The starting design is a 69-residue helical minibinder, modelled against an SRPBCC family protein from the Bacteroidota/Chlorobiota group. It lays its second and third helices, and the loop between them, over a largely hydrophobic patch of the target. All structures and binding effects described here are computed predictions, not experimental results.

Target sequence: MNPNRRLNKVTVKKKINSNLDDLWNLISKPGHLNLVHPFCKSNYVINWPGSNSIDVLVYLNNLTFYRKFRKWDYKKGYELLIGKKNGEQSYVKWKISSENKSIFLSIEVYPYFFKGVPKILSWIPFNIFIRPKLTRYLDSVISGINWYLDNNEKVPPNFFGKHQWFS

Starting binder sequence: SEEEEEALVERMMARLSDASPETQRYARKAMRAMAKIAEEGLGMSEEELEDFLKAYVPHVKKYDREQRQ

Predicted structure:
Amino acid sequence: MNPNRRLNKVTVKKKINSNLDDLWNLISKPGHLNLVHPFCKSNYVINWPGSNSIDVLVYLNNLTFYRKFRKWDYKKGYELLIGKKNGEQSYVKWKISSENKSIFLSIEVYPYFFKGVPKILSWIPFNIFIRPKLTRYLDSVISGINWYLDNNEKVPPNFFGKHQWFS
Amino acid sequence: SEEEEEALVERMMARLSDASPETQRYARKAMRAMAKIAEEGLGMSEEELEDFLKAYVPHVKKYDREQRQ
């Protein structure tokens, strides 16, 4: 994939209420999605940690995605493919950054949808039906991370509302 | 069903018979992608799909005209 092509992507970036070490220790923990992900029914590792990690995310409606890691930057983030075991794969980047003494987490998703379609033709359906739902999804995930870091309590199912795709 | 989704795509593609072969290839690919996403329970619902595709056709025609300029 040429990184200079304009691709359909969705990014959510939020301030993290904790320090870098607490954030990293959380998101690098096997099974962390069980603690933070409001749409997670089950999260378990096949191989962990590092750039060859594989885990499974079972959503509340039993949709099952595999996360296959490709890049693992200690205390900076990681990148992975996500999708059904034998289905189309989307690419995801988790990035930790610092701005004005605060840390931020961004999650950026490049969905598999519309691969090979000129952006002008995919832009409309993407921005109407994909971007809003994926944005809400990603916002809920990072909100769950902050909730857990603030309260040291597992995020309940659908804590920030149900999601059409995953609940 | 896959058969019903393909029939829908072909009905919509009939409205684009005047577009260039290249535009028709891209439009078919986009419409098939939308149908597959709807079948998987992602993106738009199957109920929304046909109405959206009907509204999408004019945008494809605009793209086609702009490619000819």

Residues numbered above 100 in what follows belong to the target, and the rest to the binder. Binder helix 2 runs along the target loop from Y112 to P118, meeting it through Y26, K29, A30, A33, M34, I37 and E40. In the binder's connecting loop, L42 touches target F113 and W165, and M44 touches F129. Helix 3 sets F52, Y56, H59 and Y63 against the target's helical stretch from I120 to F129. Each trial is made on, and compared with, the best design so far, called the reference.

Trial 1 combines I37→L, K54→R and P58→E. I37, in helix 2, rests against target F113 and F114, while K54 and P58, in helix 3, have no stable contact with the target. The set is predicted to be advantageous and becomes the reference. L37 lies among target F113, F129, I130 and W165, and R54 and E58 stay out of contact. Nearby contacts rearrange, with Y26 gaining V117 and L121 and L42 losing W165. Leucine may fit the hydrophobic cluster better, and removing a proline may steady helix 3, but this trial cannot separate the effects.

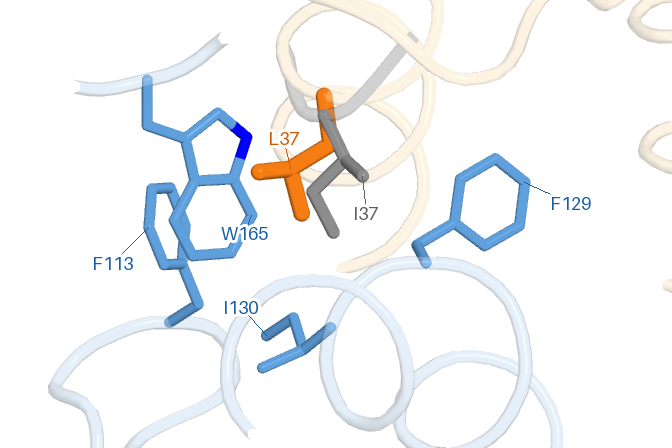
I37→L beside target F113, F129, I130 and W165, with the earlier binder overlaid on the new pose, the old side chain in gray, the new in orange and target residues in blue. Each close-up shows one of several predicted models, with close polar atoms joined by dashes; the discussion ignores those that don't recur across predictions.

Trial 2 makes M44→F in the binder loop, where methionine leans on target F129. The edit is predicted to be damaging and is dropped. F44 still meets F129, and L42 gains a contact with K133, so the contacts leave the loss unexplained. A rigid ring may simply fit here less easily than a flexible chain.

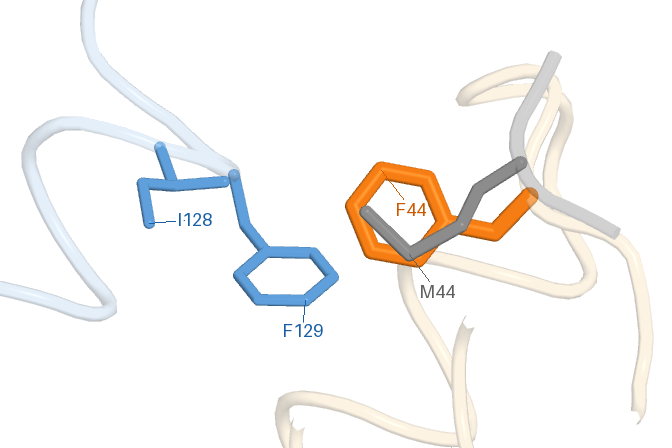
M44→F with target I128 and F129.

Trial 3 tests Y56→R in helix 3. The tyrosine lies against target L121 and P125 and hydrogen-bonds to the L121 backbone. The prediction is severely damaging, and Y56 stays. The binder can no longer be placed reliably. Arginine can donate hydrogen bonds, but it probably substitutes poorly for an aromatic ring and brings a charge onto a nonpolar surface.

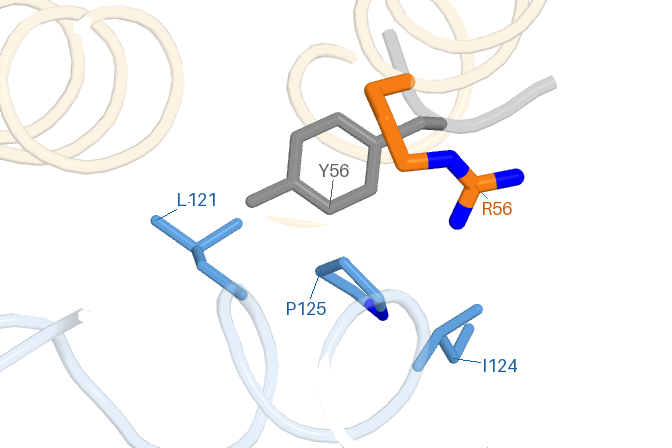
Y56→R with target L121, I124 and P125.

In trial 4, L37→R replaces the leucine surrounded by target F113, F129, I130 and W165. This is predicted to be highly damaging and is not kept. No dependable bound arrangement emerges, most likely because these hydrophobic residues offer nothing to compensate a buried charge.

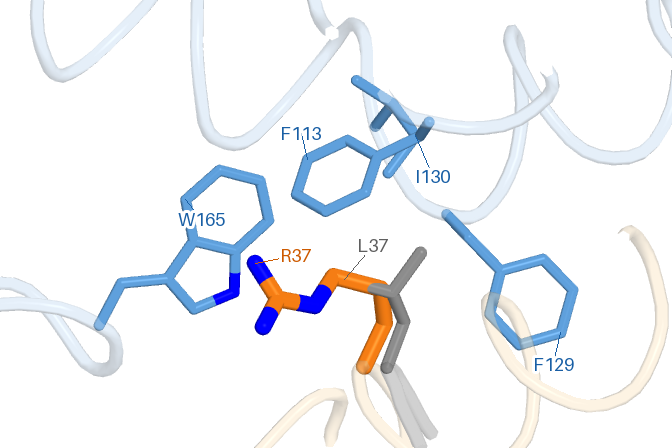
L37→R with target F113, F129, I130 and W165.

Trial 5 makes Y63→M late in helix 3, where the ring covers target I120 and L121. The edit is discarded, as it is predicted to be very damaging. M63 reaches the same residues, but the binder shifts. Its Y26 loses V117, A30 loses F114 and K29 loses a hydrogen bond to the K115 backbone, while other contacts form, including a hydrogen bond from E40 to Y112. The broad ring may help hold the whole binder in register.

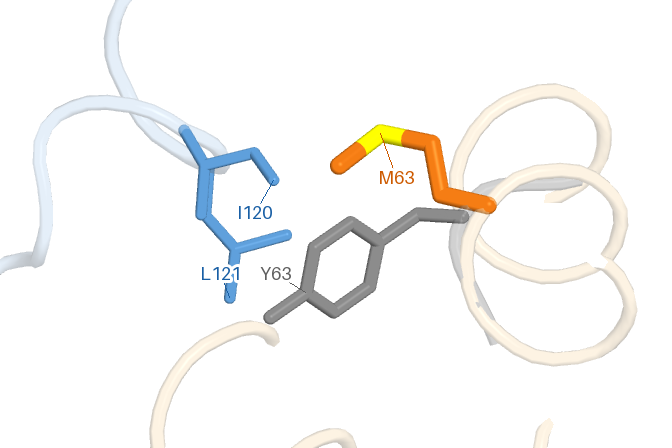
Y63→M with target I120 and L121, the earlier binder overlaid on the new pose.

Trial 6 introduces M34→P in the middle of helix 2, at a residue touching target F114, P125 and F129. Heavy damage is predicted, so the reference stands. The model finds no trustworthy placement for the binder. Proline lacks both methionine's reach and the backbone NH that a helix needs, so it plausibly harms the fold as well as the interface.

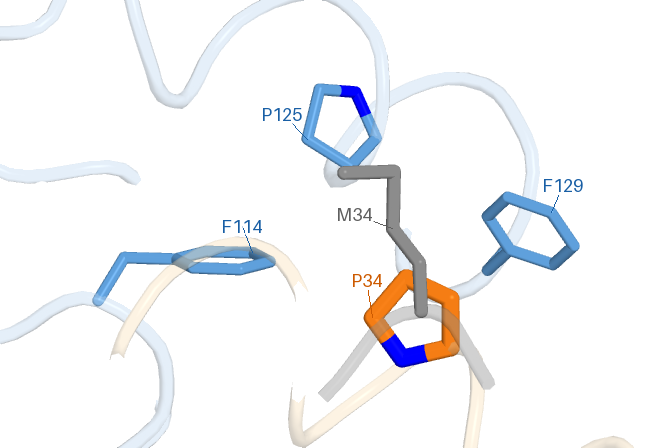
M34→P with target F114, P125 and F129.

Trial 7 is L42→S in the binder loop, where the leucine now sits against target F129. The edit is predicted to be advantageous and is carried forward. Serine keeps the F129 contact, and the contacts do not account for the gain. One possibility is that a small polar residue suits the turn, or leaves more room for its neighbours.

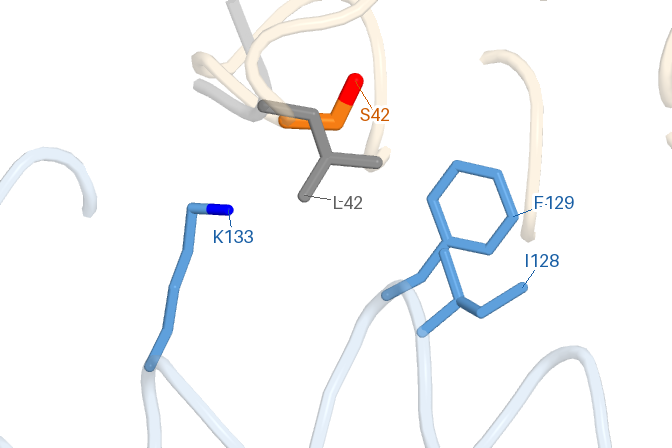
L42→S with target I128, F129 and K133.

Trial 8 brings together K29→T, E40→D and Y56→D. K29 touches target V117 and hydrogen-bonds to the K115 backbone, E40 only grazes Q164 and W165, and Y56 holds L121 and P125. Together the edits are predicted to be severely damaging, and none is retained. T29 keeps V117 but loses the hydrogen bond, D40 remains marginal, and D56 loses its hydrogen bond and hardly reaches L121 or P125. Given trial 3, losing the ring at 56 is a likely contributor, though the blame cannot be assigned.

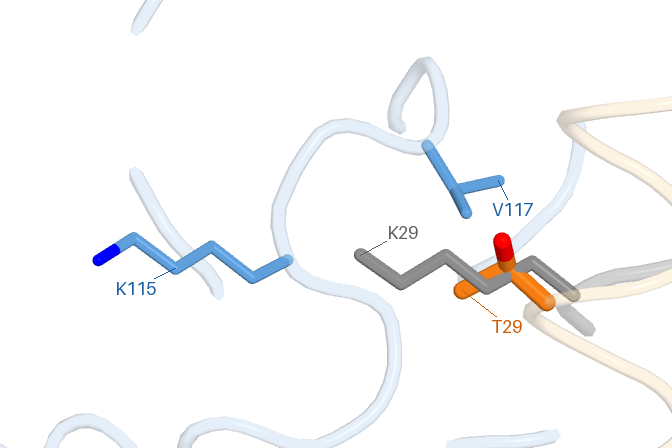
K29→T with target K115 and V117.

Trial 9 makes Y56→W, exchanging the ring that lies on target L121 and P125 and bonds to the L121 backbone. This is predicted to be tolerated, with no clear gain, so the reference keeps tyrosine. W56 preserves those contacts and the hydrogen bond, and F52 gains P125. Tryptophan likely works because it too combines an aromatic face with a hydrogen-bond donor.

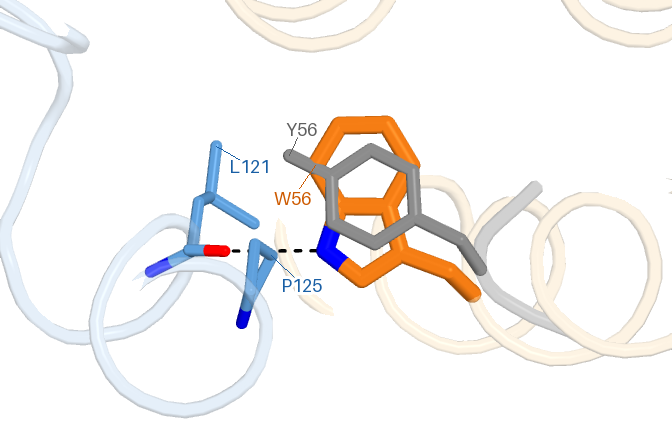
Y56→W with target L121 and P125.

Trial 10 combines A33→P, S42→D and Y56→F. A33 in helix 2 touches target F114, S42 touches F129, and Y56 has its ring and hydrogen bond at L121. The combination is predicted to be very damaging and is set aside. The binder's position becomes uncertain. A proline inside a helix, a charge beside F129 and the loss of the tyrosine hydroxyl could each be responsible, so this says little about phenylalanine alone.

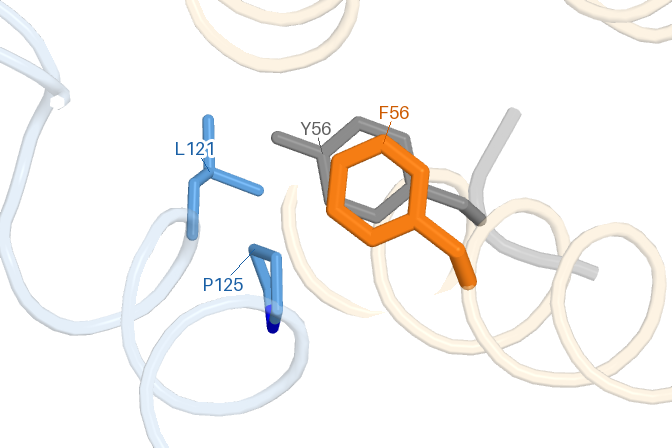
Y56→F with target L121 and P125.

In trial 11, Y26→M alters the helix 2 residue that spans target V117, P118 and L121. The predicted effect is strongly damaging, and Y26 remains. Methionine holds on to P118 only. A wide ring seems necessary to bridge the target's loop and the beginning of its helix.

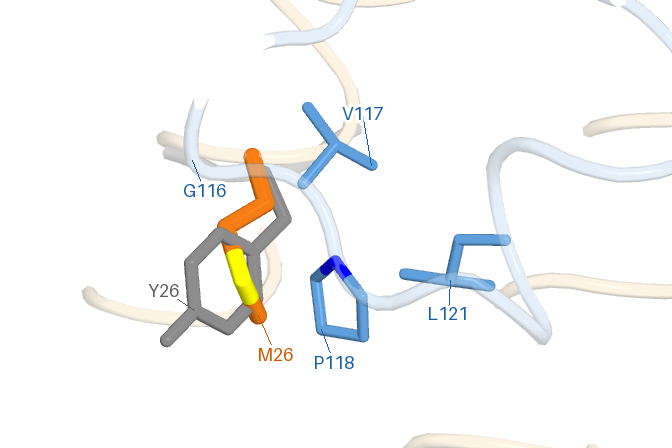
Y26→M with target G116, V117, P118 and L121.

Trial 12 makes M44→A, F52→I and V60→A. M44 touches target F129, F52 in helix 3 covers I124, I128 and F129, and V60 just brushes L121. These edits are predicted to be highly damaging as a group and are dropped. A44 and I52 still meet F129, but I52 misses I124 and I128, and A60 remains peripheral. The binder loop also loses the S42 contact with F129 and a hydrogen bond from the G41 backbone to K133. Shrinking all three side chains probably leaves the interface underfilled.

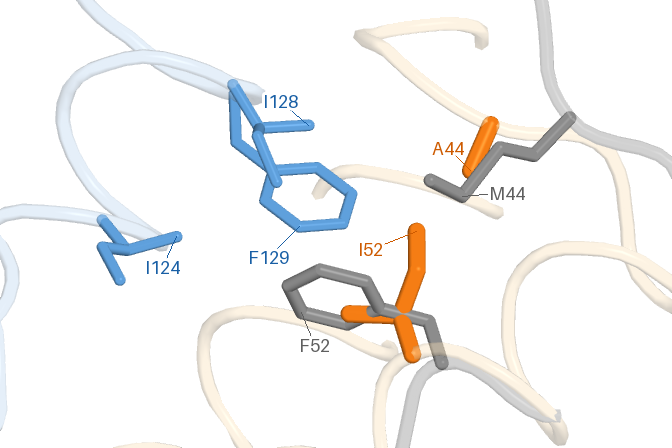
F52→I and M44→A with target I124, I128 and F129.

Trial 13 tests Y56→M, at the tyrosine that covers target L121 and P125 and bonds to the L121 backbone. It is predicted to be severely damaging and is not adopted. No reliable complex results. Hydrophobicity alone appears insufficient here, since methionine has neither the ring nor the donor that tyrosine and tryptophan share.

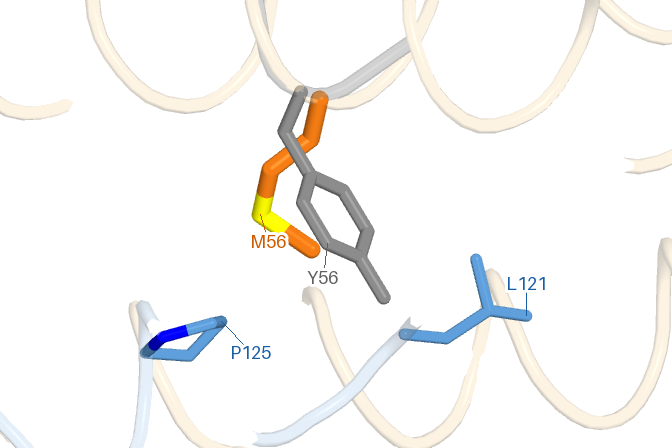
Y56→M with target L121 and P125, the variant overlaid on the earlier design's pose.

Trial 14 is A30→I in helix 2, where alanine sits against target F114. The reference is unchanged, because the edit is predicted to be damaging. I30 touches more of the target, adding V117, L121, S122 and P125, but M34 loses F114 and L49 in helix 3 loses F129. The larger side chain may prop the surfaces apart, trading existing contacts for its own.

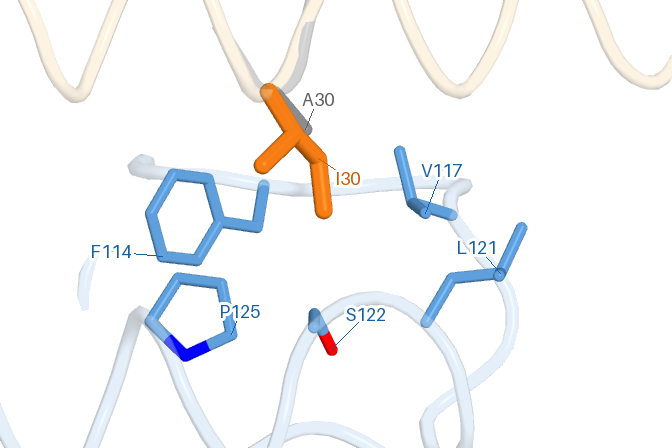
A30→I with target F114, V117, L121, S122 and P125.

Trial 15 makes L37→M within the cluster of target F113, F129, I130 and W165. This is predicted to be very damaging, so leucine stays. M37 keeps F113, F129 and I130 but misses W165, and both the G41 hydrogen bond to K133 and the L49 contact with F129 disappear. The site appears to select for shape as well as hydrophobicity.

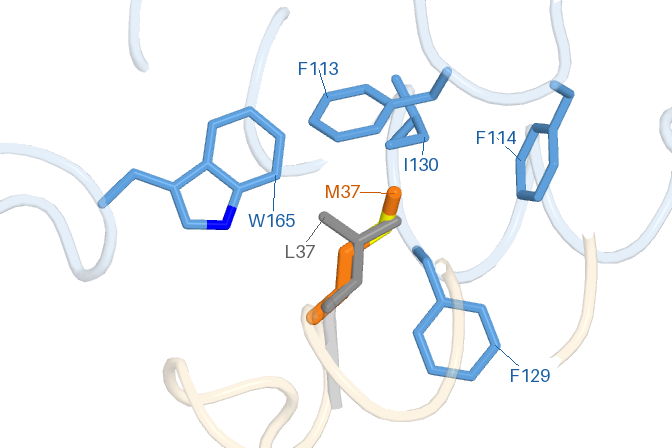
L37→M with target F113, F114, F129, I130 and W165.

In trial 16, A38→M changes a helix 2 residue in only faint contact with target F129. The prediction is damaging, and the edit is left out. M38 finds no lasting contact with the target. Its bulk may instead crowd the binder's own structure, although the contacts do not show a cause.

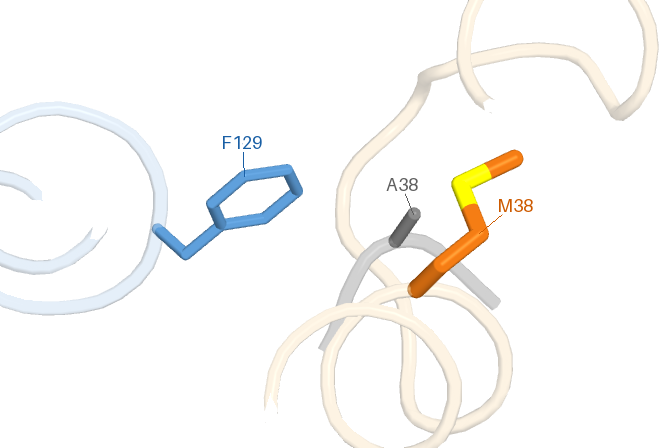
A38→M with target F129.

Trial 17, L37→I, restores the starting residue where leucine meets target F113, F129, I130 and W165. The reversal is predicted to be damaging and is not kept. Isoleucine, like methionine, fails to reach W165. This single edit supports a contribution from leucine in trial 1, perhaps because branching farther from the backbone fills the site better.

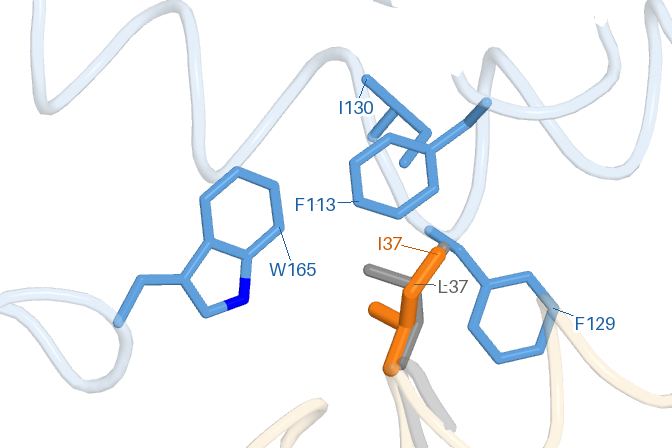
L37→I with target F113, F129, I130 and W165.

Trial 18 makes E40→M at the end of helix 2, where glutamate only skims target Q164 and W165. The edit is predicted to be advantageous and joins the reference. M40 settles against W165, while A33 gains F113 and L37 gains F114. A flexible nonpolar chain likely suits the tryptophan better than a carboxylate does, extending the hydrophobic contact around L37.

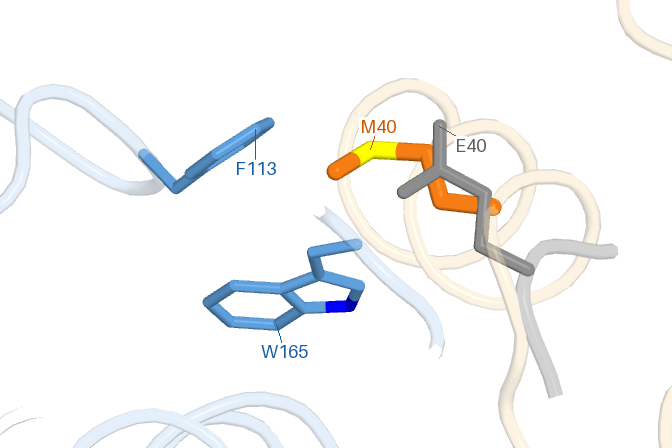
E40→M with target F113 and W165.

The design from trial 18 is the best overall, carrying I37→L, E40→M, L42→S, K54→R and P58→E. It is predicted to be far better than the start, and its interface is modelled with confidence.

Final binder sequence: SEEEEEALVERMMARLSDASPETQRYARKAMRAMAKLAEMGSGMSEEELEDFLRAYVEHVKKYDREQRQ

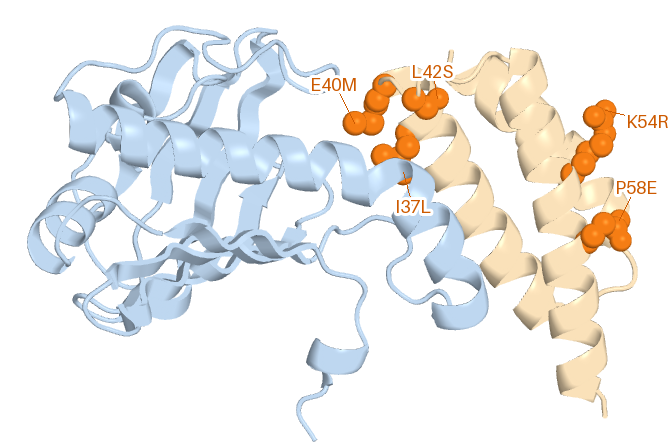
The whole final complex, with the target in pale blue, the binder in pale orange and side chains that differ from the start as orange spheres.

For this target, the predictions favor closely fitted hydrophobic side chains in the centre and aromatic rings along the stretch from V117 to P125. Binder position 37 does best with leucine, reaching target F113, F114, F129, I130 and W165, with methionine at 40 beside it on W165. Position 56 needs, on this evidence, an aromatic hydrogen-bond donor for the L121 backbone, either tyrosine or tryptophan. Tyrosines at 26 and 63 are favored over methionine for covering V117, P118, I120 and L121. M34, M44 and F52 surround target F129 and are worth keeping, although F52 is tested only alongside other edits. The predictions also prefer alanine at 30 and 38 and serine over leucine at 42. They argue against charge at 37 or 56, proline within helix 2, and extra bulk at 30, 38 or 44, even where it adds contacts.